Client: Which surface of the target does this antibody cover?

Consultant: A mostly helical face of a formate dehydrogenase sequence from unclassified Porticoccaceae, possibly a single domain of the protein. The binder is an Fv, whose two chains share that face. All structures and outcomes here are computed predictions, judged at the interface rather than measured.

Client: The target sequence is: MSESKLQRLVDMINQIALNMSANGGEQMVADQVAQHLEKFWAPPMKALITQQPLGVDIGLTPIAQIAVQSLLKIQQAKLD

The starting design, numbered sequentially along each chain, is: VH: QVQLQESGPGLVAPSQSLSITCTVSGFSLTSYAVNWVRQPPGKGLEWLGMITWEGNTKYNSALKSRLSISKDNSKSQVFLKMNSLHTDDTARYYCARQPTHEFDYWGQGTTLTVSS VL: DIVLTQSPASLSASVGETVTITCRASGNLINIIAWYQQKQGKSPQLLVYYADELADGVPSRFSGSGSGTQYSLKINSLQPDDFGSYYCQHHFLGLTTFGGGTKLEIK

The first swap is light-chain H91R, in CDR-L3. What does the histidine touch, and how does arginine fare?

Consultant: His91 rests against the target's Phe40. The swap is predicted to impair binding, so the start remains the reference, our best design so far. The variant has no reliable placement, so I can only suggest that a long, charged side chain suits this aromatic contact poorly.

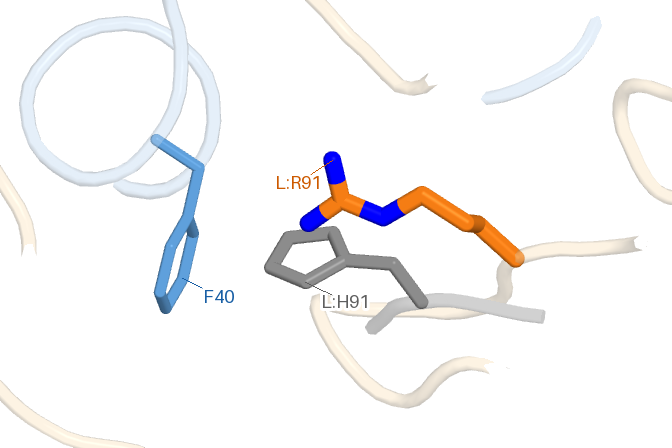
Light-chain H91R by target Phe40, with the old side chain gray, the new one orange and target residues blue. Dashes in these pictures mark polar contacts in a single prediction; only those that persist from model to model count as bonds in the text.

Client: What about heavy-chain T100F, in CDR-H3?

Consultant: Thr100 sits against the target's Met12, Trp41 and Met45. Phenylalanine is inferior by the score. The complex is too uncertain to read contacts from, though the ring may be too bulky here.

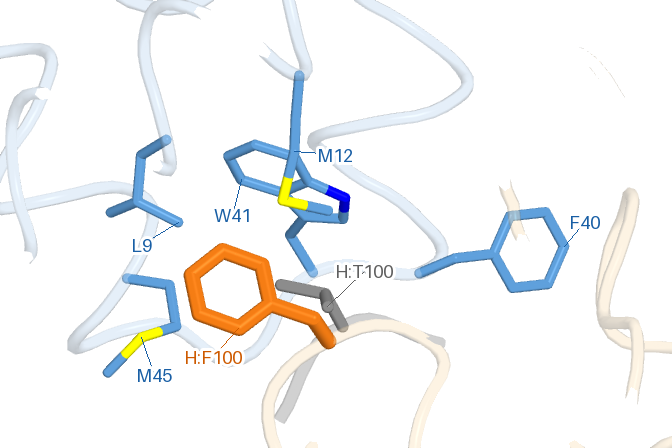
Heavy-chain T100F, overlaid on the earlier design's pose, with target Met12, Trp41 and Met45.

Client: And heavy-chain E54D, in CDR-H2?

Consultant: Glu54 forms a salt bridge with the target's Lys78 but also lies near its like-charged Glu38. Aspartate is far superior by the score and becomes the reference. It only grazes Lys39 and Lys78, but its neighbors shift. Heavy-chain Met50 and Thr52 now meet target Phe40, while heavy-chain Trp53 trades packing against Lys39, Phe40 and Trp41 for a hydrogen bond to the Glu38 backbone. The shorter side chain probably eases repulsion and lets the loop settle.

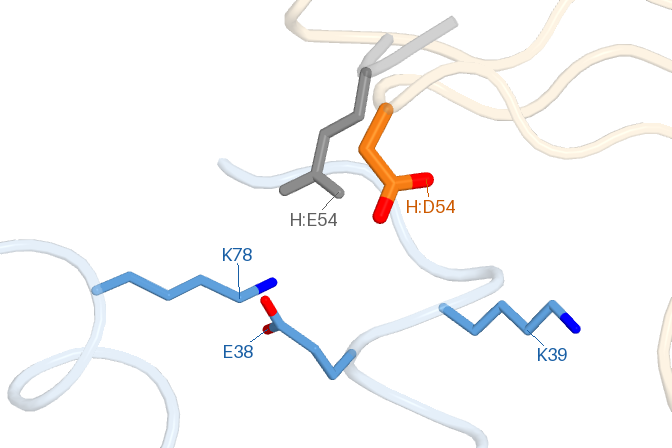
Heavy-chain E54D with target Glu38, Lys39 and Lys78.

Client: From that reference, how does heavy-chain T100M do?

Consultant: Thr100 now contacts the target's Trp41 and Met45. Methionine is predicted to impair binding. It keeps both contacts and reaches Leu9 and Met12, but heavy-chain Tyr32 loses target Pro44. As with phenylalanine, the extra bulk may cost more than added packing can repay.

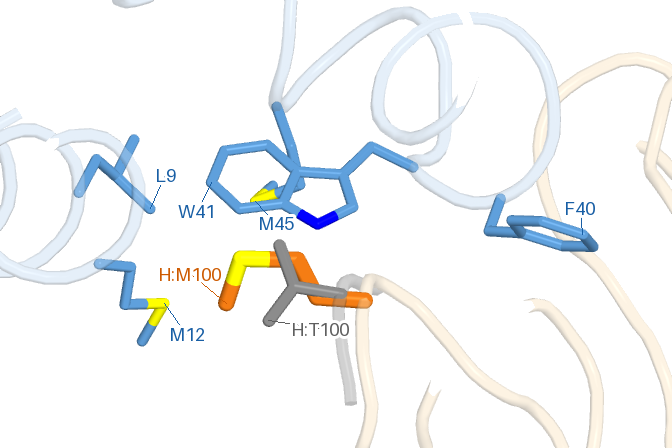
Heavy-chain T100M with target Leu9, Met12, Trp41 and Met45.

Client: Next door is heavy-chain P99Y.

Consultant: Pro99 makes a backbone-to-backbone hydrogen bond with the target's Ala42 and leans on Met45. By the score, tyrosine is far inferior. It still touches Met45, but the hydrogen bond disappears, as does the contact between heavy-chain Tyr32 and target Pro44. Proline's rigid ring likely holds the backbone in position for that bond.

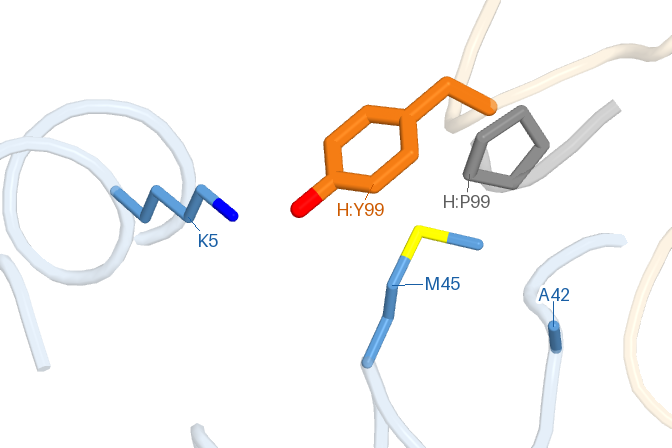
Heavy-chain P99Y with target Ala42 and Met45.

Client: What does reversing a charge do, with light-chain E53K in CDR-L2?

Consultant: Glu53 hydrogen-bonds to the target's Ser4 and lies along Arg8, forming a salt bridge. The reversal is predicted to impair binding. Lysine finds its own salt bridges, to Glu3 and Asp11, and the light chain adds contacts with Gln15 and Phe40. However, heavy-chain Met50 and Thr52 leave Phe40, and Trp53 loses its bond to Glu38. The new pairing may shift the whole Fv at the heavy chain's expense.

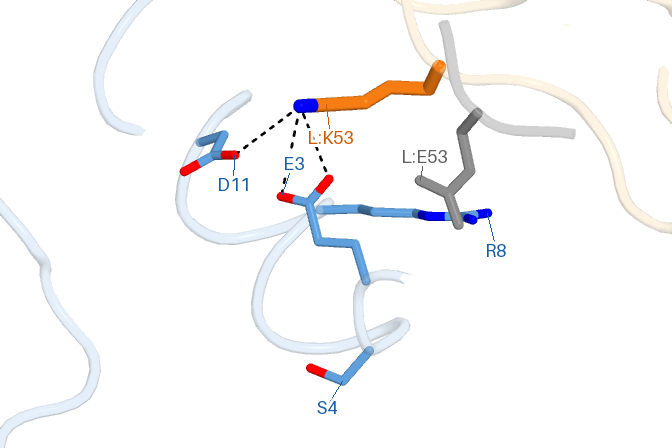
Light-chain E53K with target Glu3, Ser4, Arg8 and Asp11.

Client: Suppose heavy-chain T100F is made with Asp54 in place.

Consultant: It replaces the threonine's contacts with target Trp41 and Met45, and is predicted to impair binding greatly. Again there is no dependable arrangement to inspect, but both larger replacements point toward limited room.

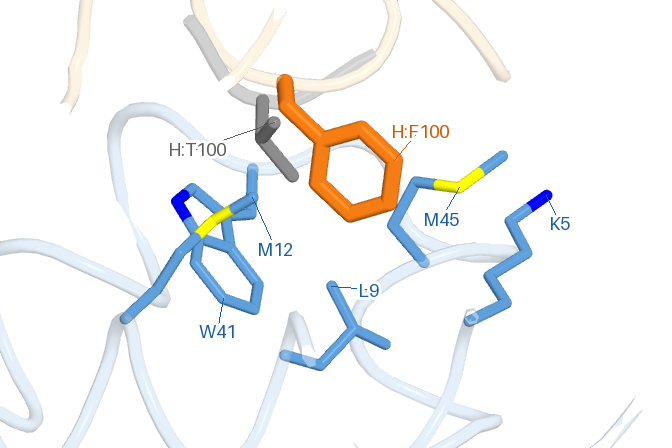
Heavy-chain T100F with target Met12, Trp41 and Met45.

Client: What happens with heavy-chain W53V, in CDR-H2?

Consultant: Trp53 hydrogen-bonds to the target backbone at Glu38 and Lys39 and rests on Pro43. Valine is far inferior by the score. It merely brushes Lys39, and its side chain cannot donate a hydrogen bond. Heavy-chain Ser31 and Tyr32 lose target Pro44, Ser31 moving to Pro43, while heavy-chain Asp54 approaches Glu38. The indole appears to position the surrounding loops.

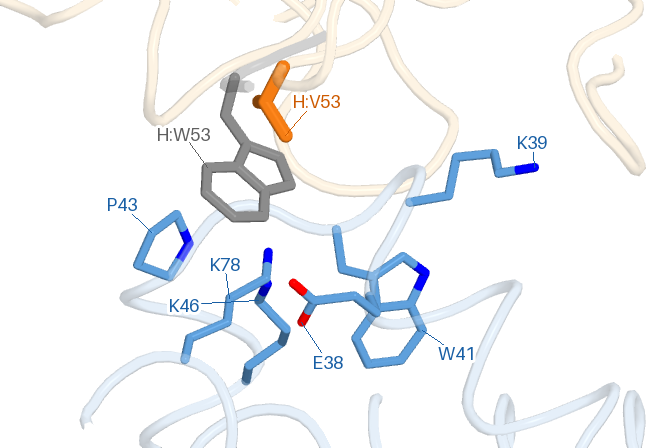
Heavy-chain W53V with target Glu38, Lys39 and Pro43.

Client: How about light-chain G94S, in CDR-L3?

Consultant: Gly94 has only a glancing contact with the target's Phe40. The swap is predicted to impair binding severely. Serine does pack against Phe40, but light-chain Phe92 loses target Met20. That hardly explains so large an effect; perhaps the loop needs a backbone shape that glycine adopts more easily.

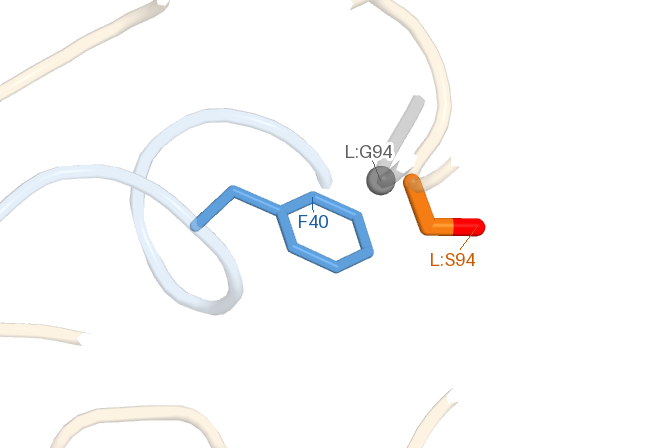
Light-chain G94S with target Phe40.

Client: And light-chain D52V, in CDR-L2?

Consultant: Asp52 just skims the target's Arg8. The score is essentially unchanged, and the reference stands. Valine makes no consistent target contact, so this position seems peripheral in this design.

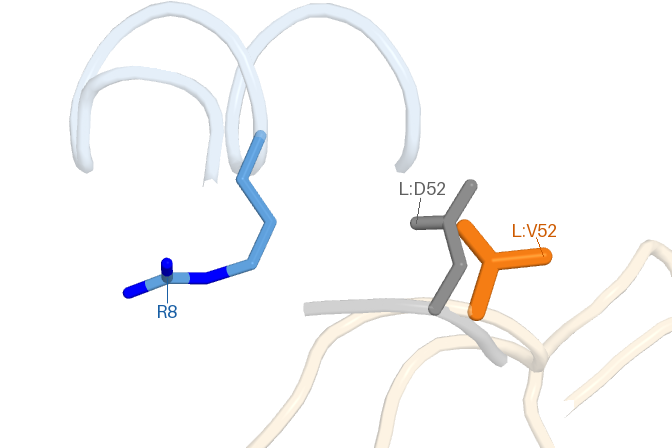
Light-chain D52V with target Arg8.

Client: What does heavy-chain N56D do in CDR-H2?

Consultant: Asn56 lies against the target's Lys39. Aspartate is predicted to improve binding, and the new reference carries both Asp54 and Asp56. The packing remains, and a salt bridge to Lys39 is added. The likely benefit is a complementary charge with almost no change in shape.

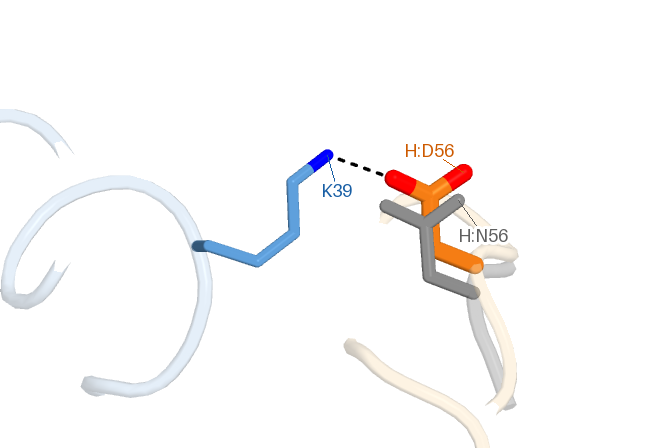
Heavy-chain N56D with target Lys39.

Client: How does heavy-chain W53V fare on this new reference?

Consultant: Here Trp53 bonds to the backbone of target Glu38 and covers Pro43. The variant is far inferior by the score. Valine has no lasting contact, heavy-chain Ser31 and Tyr32 lose Pro44, and heavy-chain Lys58 loses Phe40. Asp54 again nears the target's Glu38. The added charge at position 56 apparently cannot stand in for the ring.

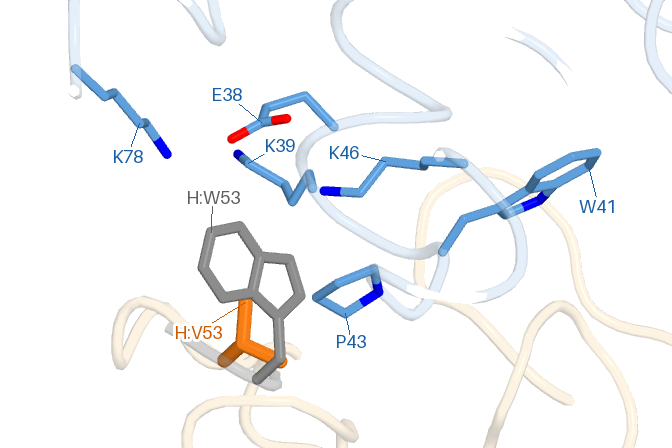
Heavy-chain W53V with target Glu38, Lys39 and Pro43.

Client: What about light-chain F92L, in CDR-L3?

Consultant: Phe92 touches the target's Ile16, Met20 and His36. Predicted binding stays about level, so the reference keeps phenylalanine. Leucine retains Ile16 and His36 but misses Met20, and light-chain His91 loses Phe40. A sizeable hydrophobic side chain seems sufficient, aromatic or not.

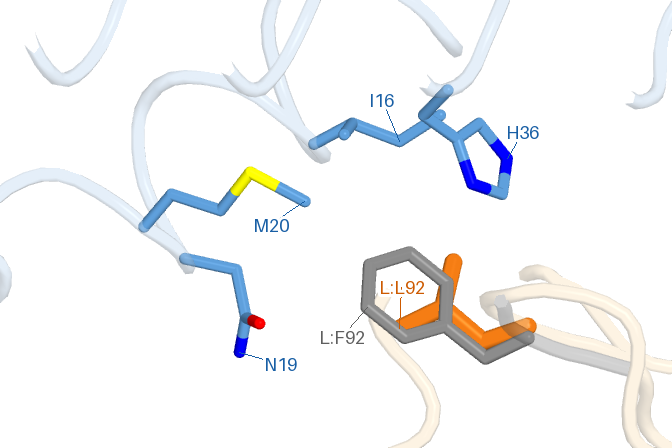
Light-chain F92L with target Ile16, Met20 and His36.

Client: Then there is heavy-chain Y32R, in CDR-H1.

Consultant: Tyr32 lies over the target's Ala42 and Pro44. Arginine is predicted to impair binding greatly. No trustworthy pose emerges, so the reason is conjecture: a flexible, charged side chain may cover these nonpolar residues less well than a flat ring.

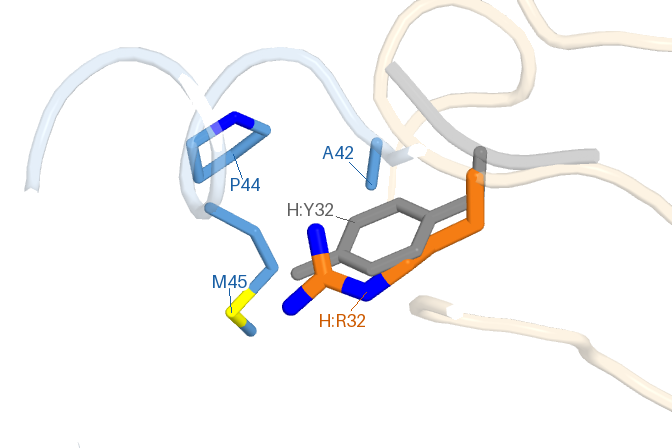
Heavy-chain Y32R with target Ala42 and Pro44.

Client: How does heavy-chain T52S turn out, in CDR-H2?

Consultant: Thr52 nestles against the target's Lys39 and Phe40. Although only a methyl group is removed, serine is far inferior by the score. It loses Phe40 and scarcely reaches Lys39. A salt bridge that heavy-chain Asp54 makes with target Lys78 in this reference also goes. The methyl probably fills a small gap and steadies the loop.

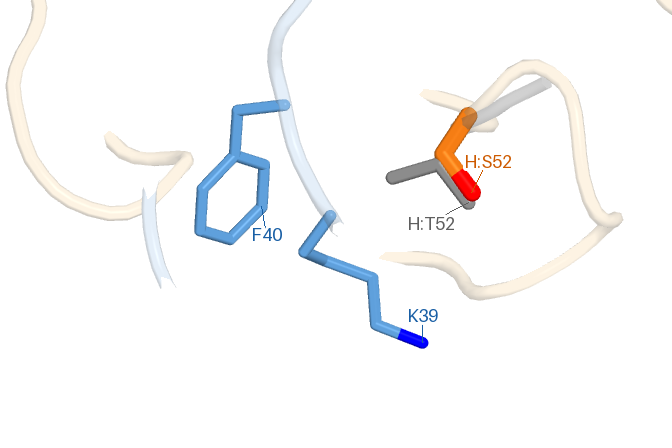
Heavy-chain T52S with target Lys39 and Phe40.

Client: And light-chain I32R, in CDR-L1?

Consultant: Ile32 meets the target's Ile16. A large impairment of binding is predicted. Arginine abandons Ile16 and only grazes Asn19. Light-chain Tyr49 and Tyr50 gain contacts, but light-chain Glu53 nears the like-charged target Asp11. Heavy-chain Met50, Asp54 and His101 lose Phe40, Lys78 and Trp41, respectively. Putting a charge in this hydrophobic contact seems to unsettle both chains.

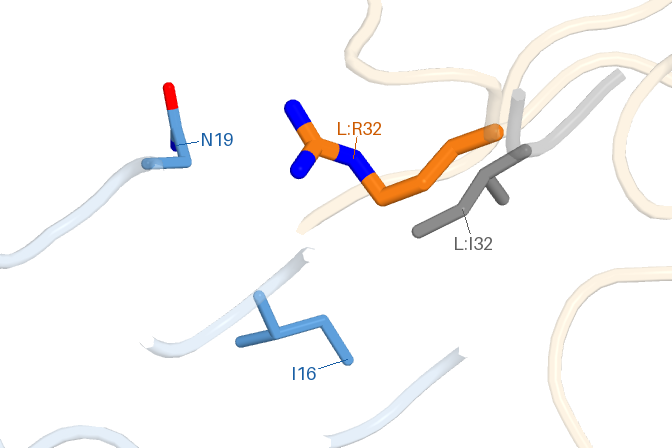
Light-chain I32R with target Ile16 and Asn19.

Client: What comes of light-chain Y50Q, in CDR-L2?

Consultant: Tyr50 lies across the target's Arg8, Asp11 and Met12 and hydrogen-bonds to the Asp11 backbone. Glutamine is superior by the score and joins the reference. It still packs against Arg8 and Met12 but bonds to the Arg8 backbone instead, while heavy-chain Asp54 loses its bridge to Lys78. The contacts do not clearly explain the gain, though a slimmer, flexible side chain may fit this helix more comfortably.

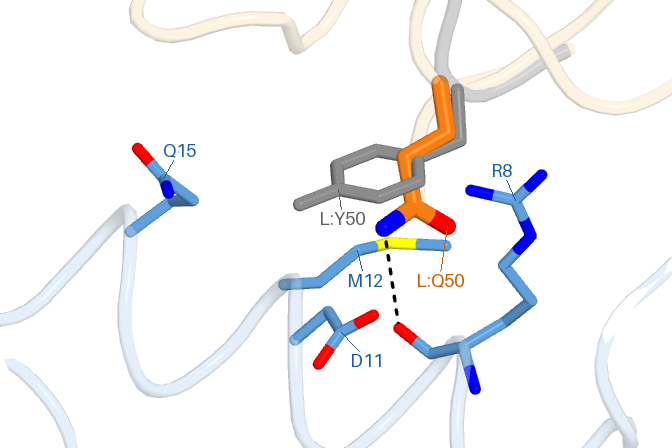
Light-chain Y50Q with target Arg8, Asp11 and Met12.

Client: With Gln50 in the light chain, what does heavy-chain W53V do?

Consultant: Trp53 rests on target Pro43 and bonds to the backbone of Glu38 and Lys39. Once more, valine is predicted to impair binding severely. It holds no stable contact, and heavy-chain Ser31, Tyr32 and Lys58 lose the same partners as before. Asp54 regains Lys78 but also approaches Glu38. The repetition supports tryptophan's role as an anchor.

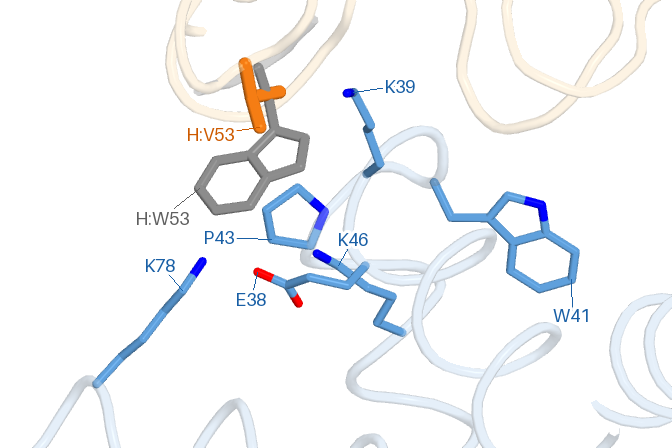
Heavy-chain W53V with target Glu38, Lys39 and Pro43.

Client: Which design is best overall?

Consultant: The one combining heavy-chain E54D and N56D with light-chain Y50Q. It is far superior to the start by the score, and its interface is confidently predicted, with both new aspartates forming salt bridges to target Lys39.

Its sequence is: VH: QVQLQESGPGLVAPSQSLSITCTVSGFSLTSYAVNWVRQPPGKGLEWLGMITWDGDTKYNSALKSRLSISKDNSKSQVFLKMNSLHTDDTARYYCARQPTHEFDYWGQGTTLTVSS VL: DIVLTQSPASLSASVGETVTITCRASGNLINIIAWYQQKQGKSPQLLVYQADELADGVPSRFSGSGSGTQYSLKINSLQPDDFGSYYCQHHFLGLTTFGGGTKLEIK

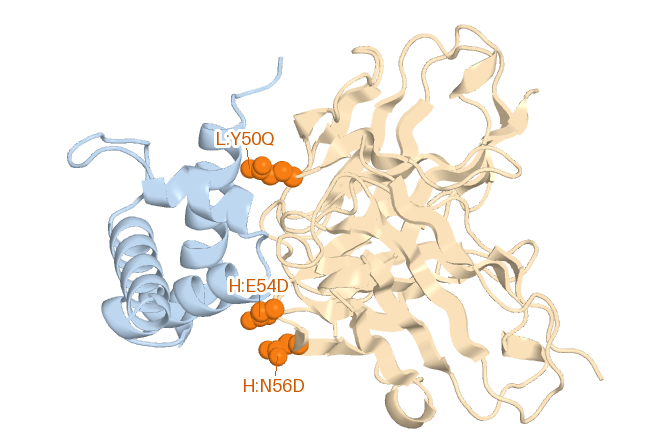
The whole final complex, with the target pale blue, the binder pale orange and side chains that differ from the start as orange spheres.

Client: So what does this target want from a binder?

Consultant: The predictions favor a close heavy-chain fit along the target's Glu38 to Met45. That means Trp53 for backbone hydrogen bonds and Pro43, Thr52 against Phe40, Tyr32 over Pro44, Pro99 bonded to Ala42, and a compact Thr100 by Trp41 and Met45. Short acidic side chains at heavy-chain 54 and 56 suit target Lys39.

On the light chain, they favor Gln50 and acidic Glu53 at target Arg8, hydrophobic Ile32 at Ile16, and His91 at Phe40, with glycine kept at 94. Light-chain 92 accepts leucine, and 52 tolerates valine.

They disfavor arginine at those nonpolar contacts, lysine at light-chain 53, extra bulk at heavy-chain 99 or 100, and trimming heavy-chain 52 or 53. New contacts alone are a poor guide, since several swaps gain them while loosening the fit elsewhere.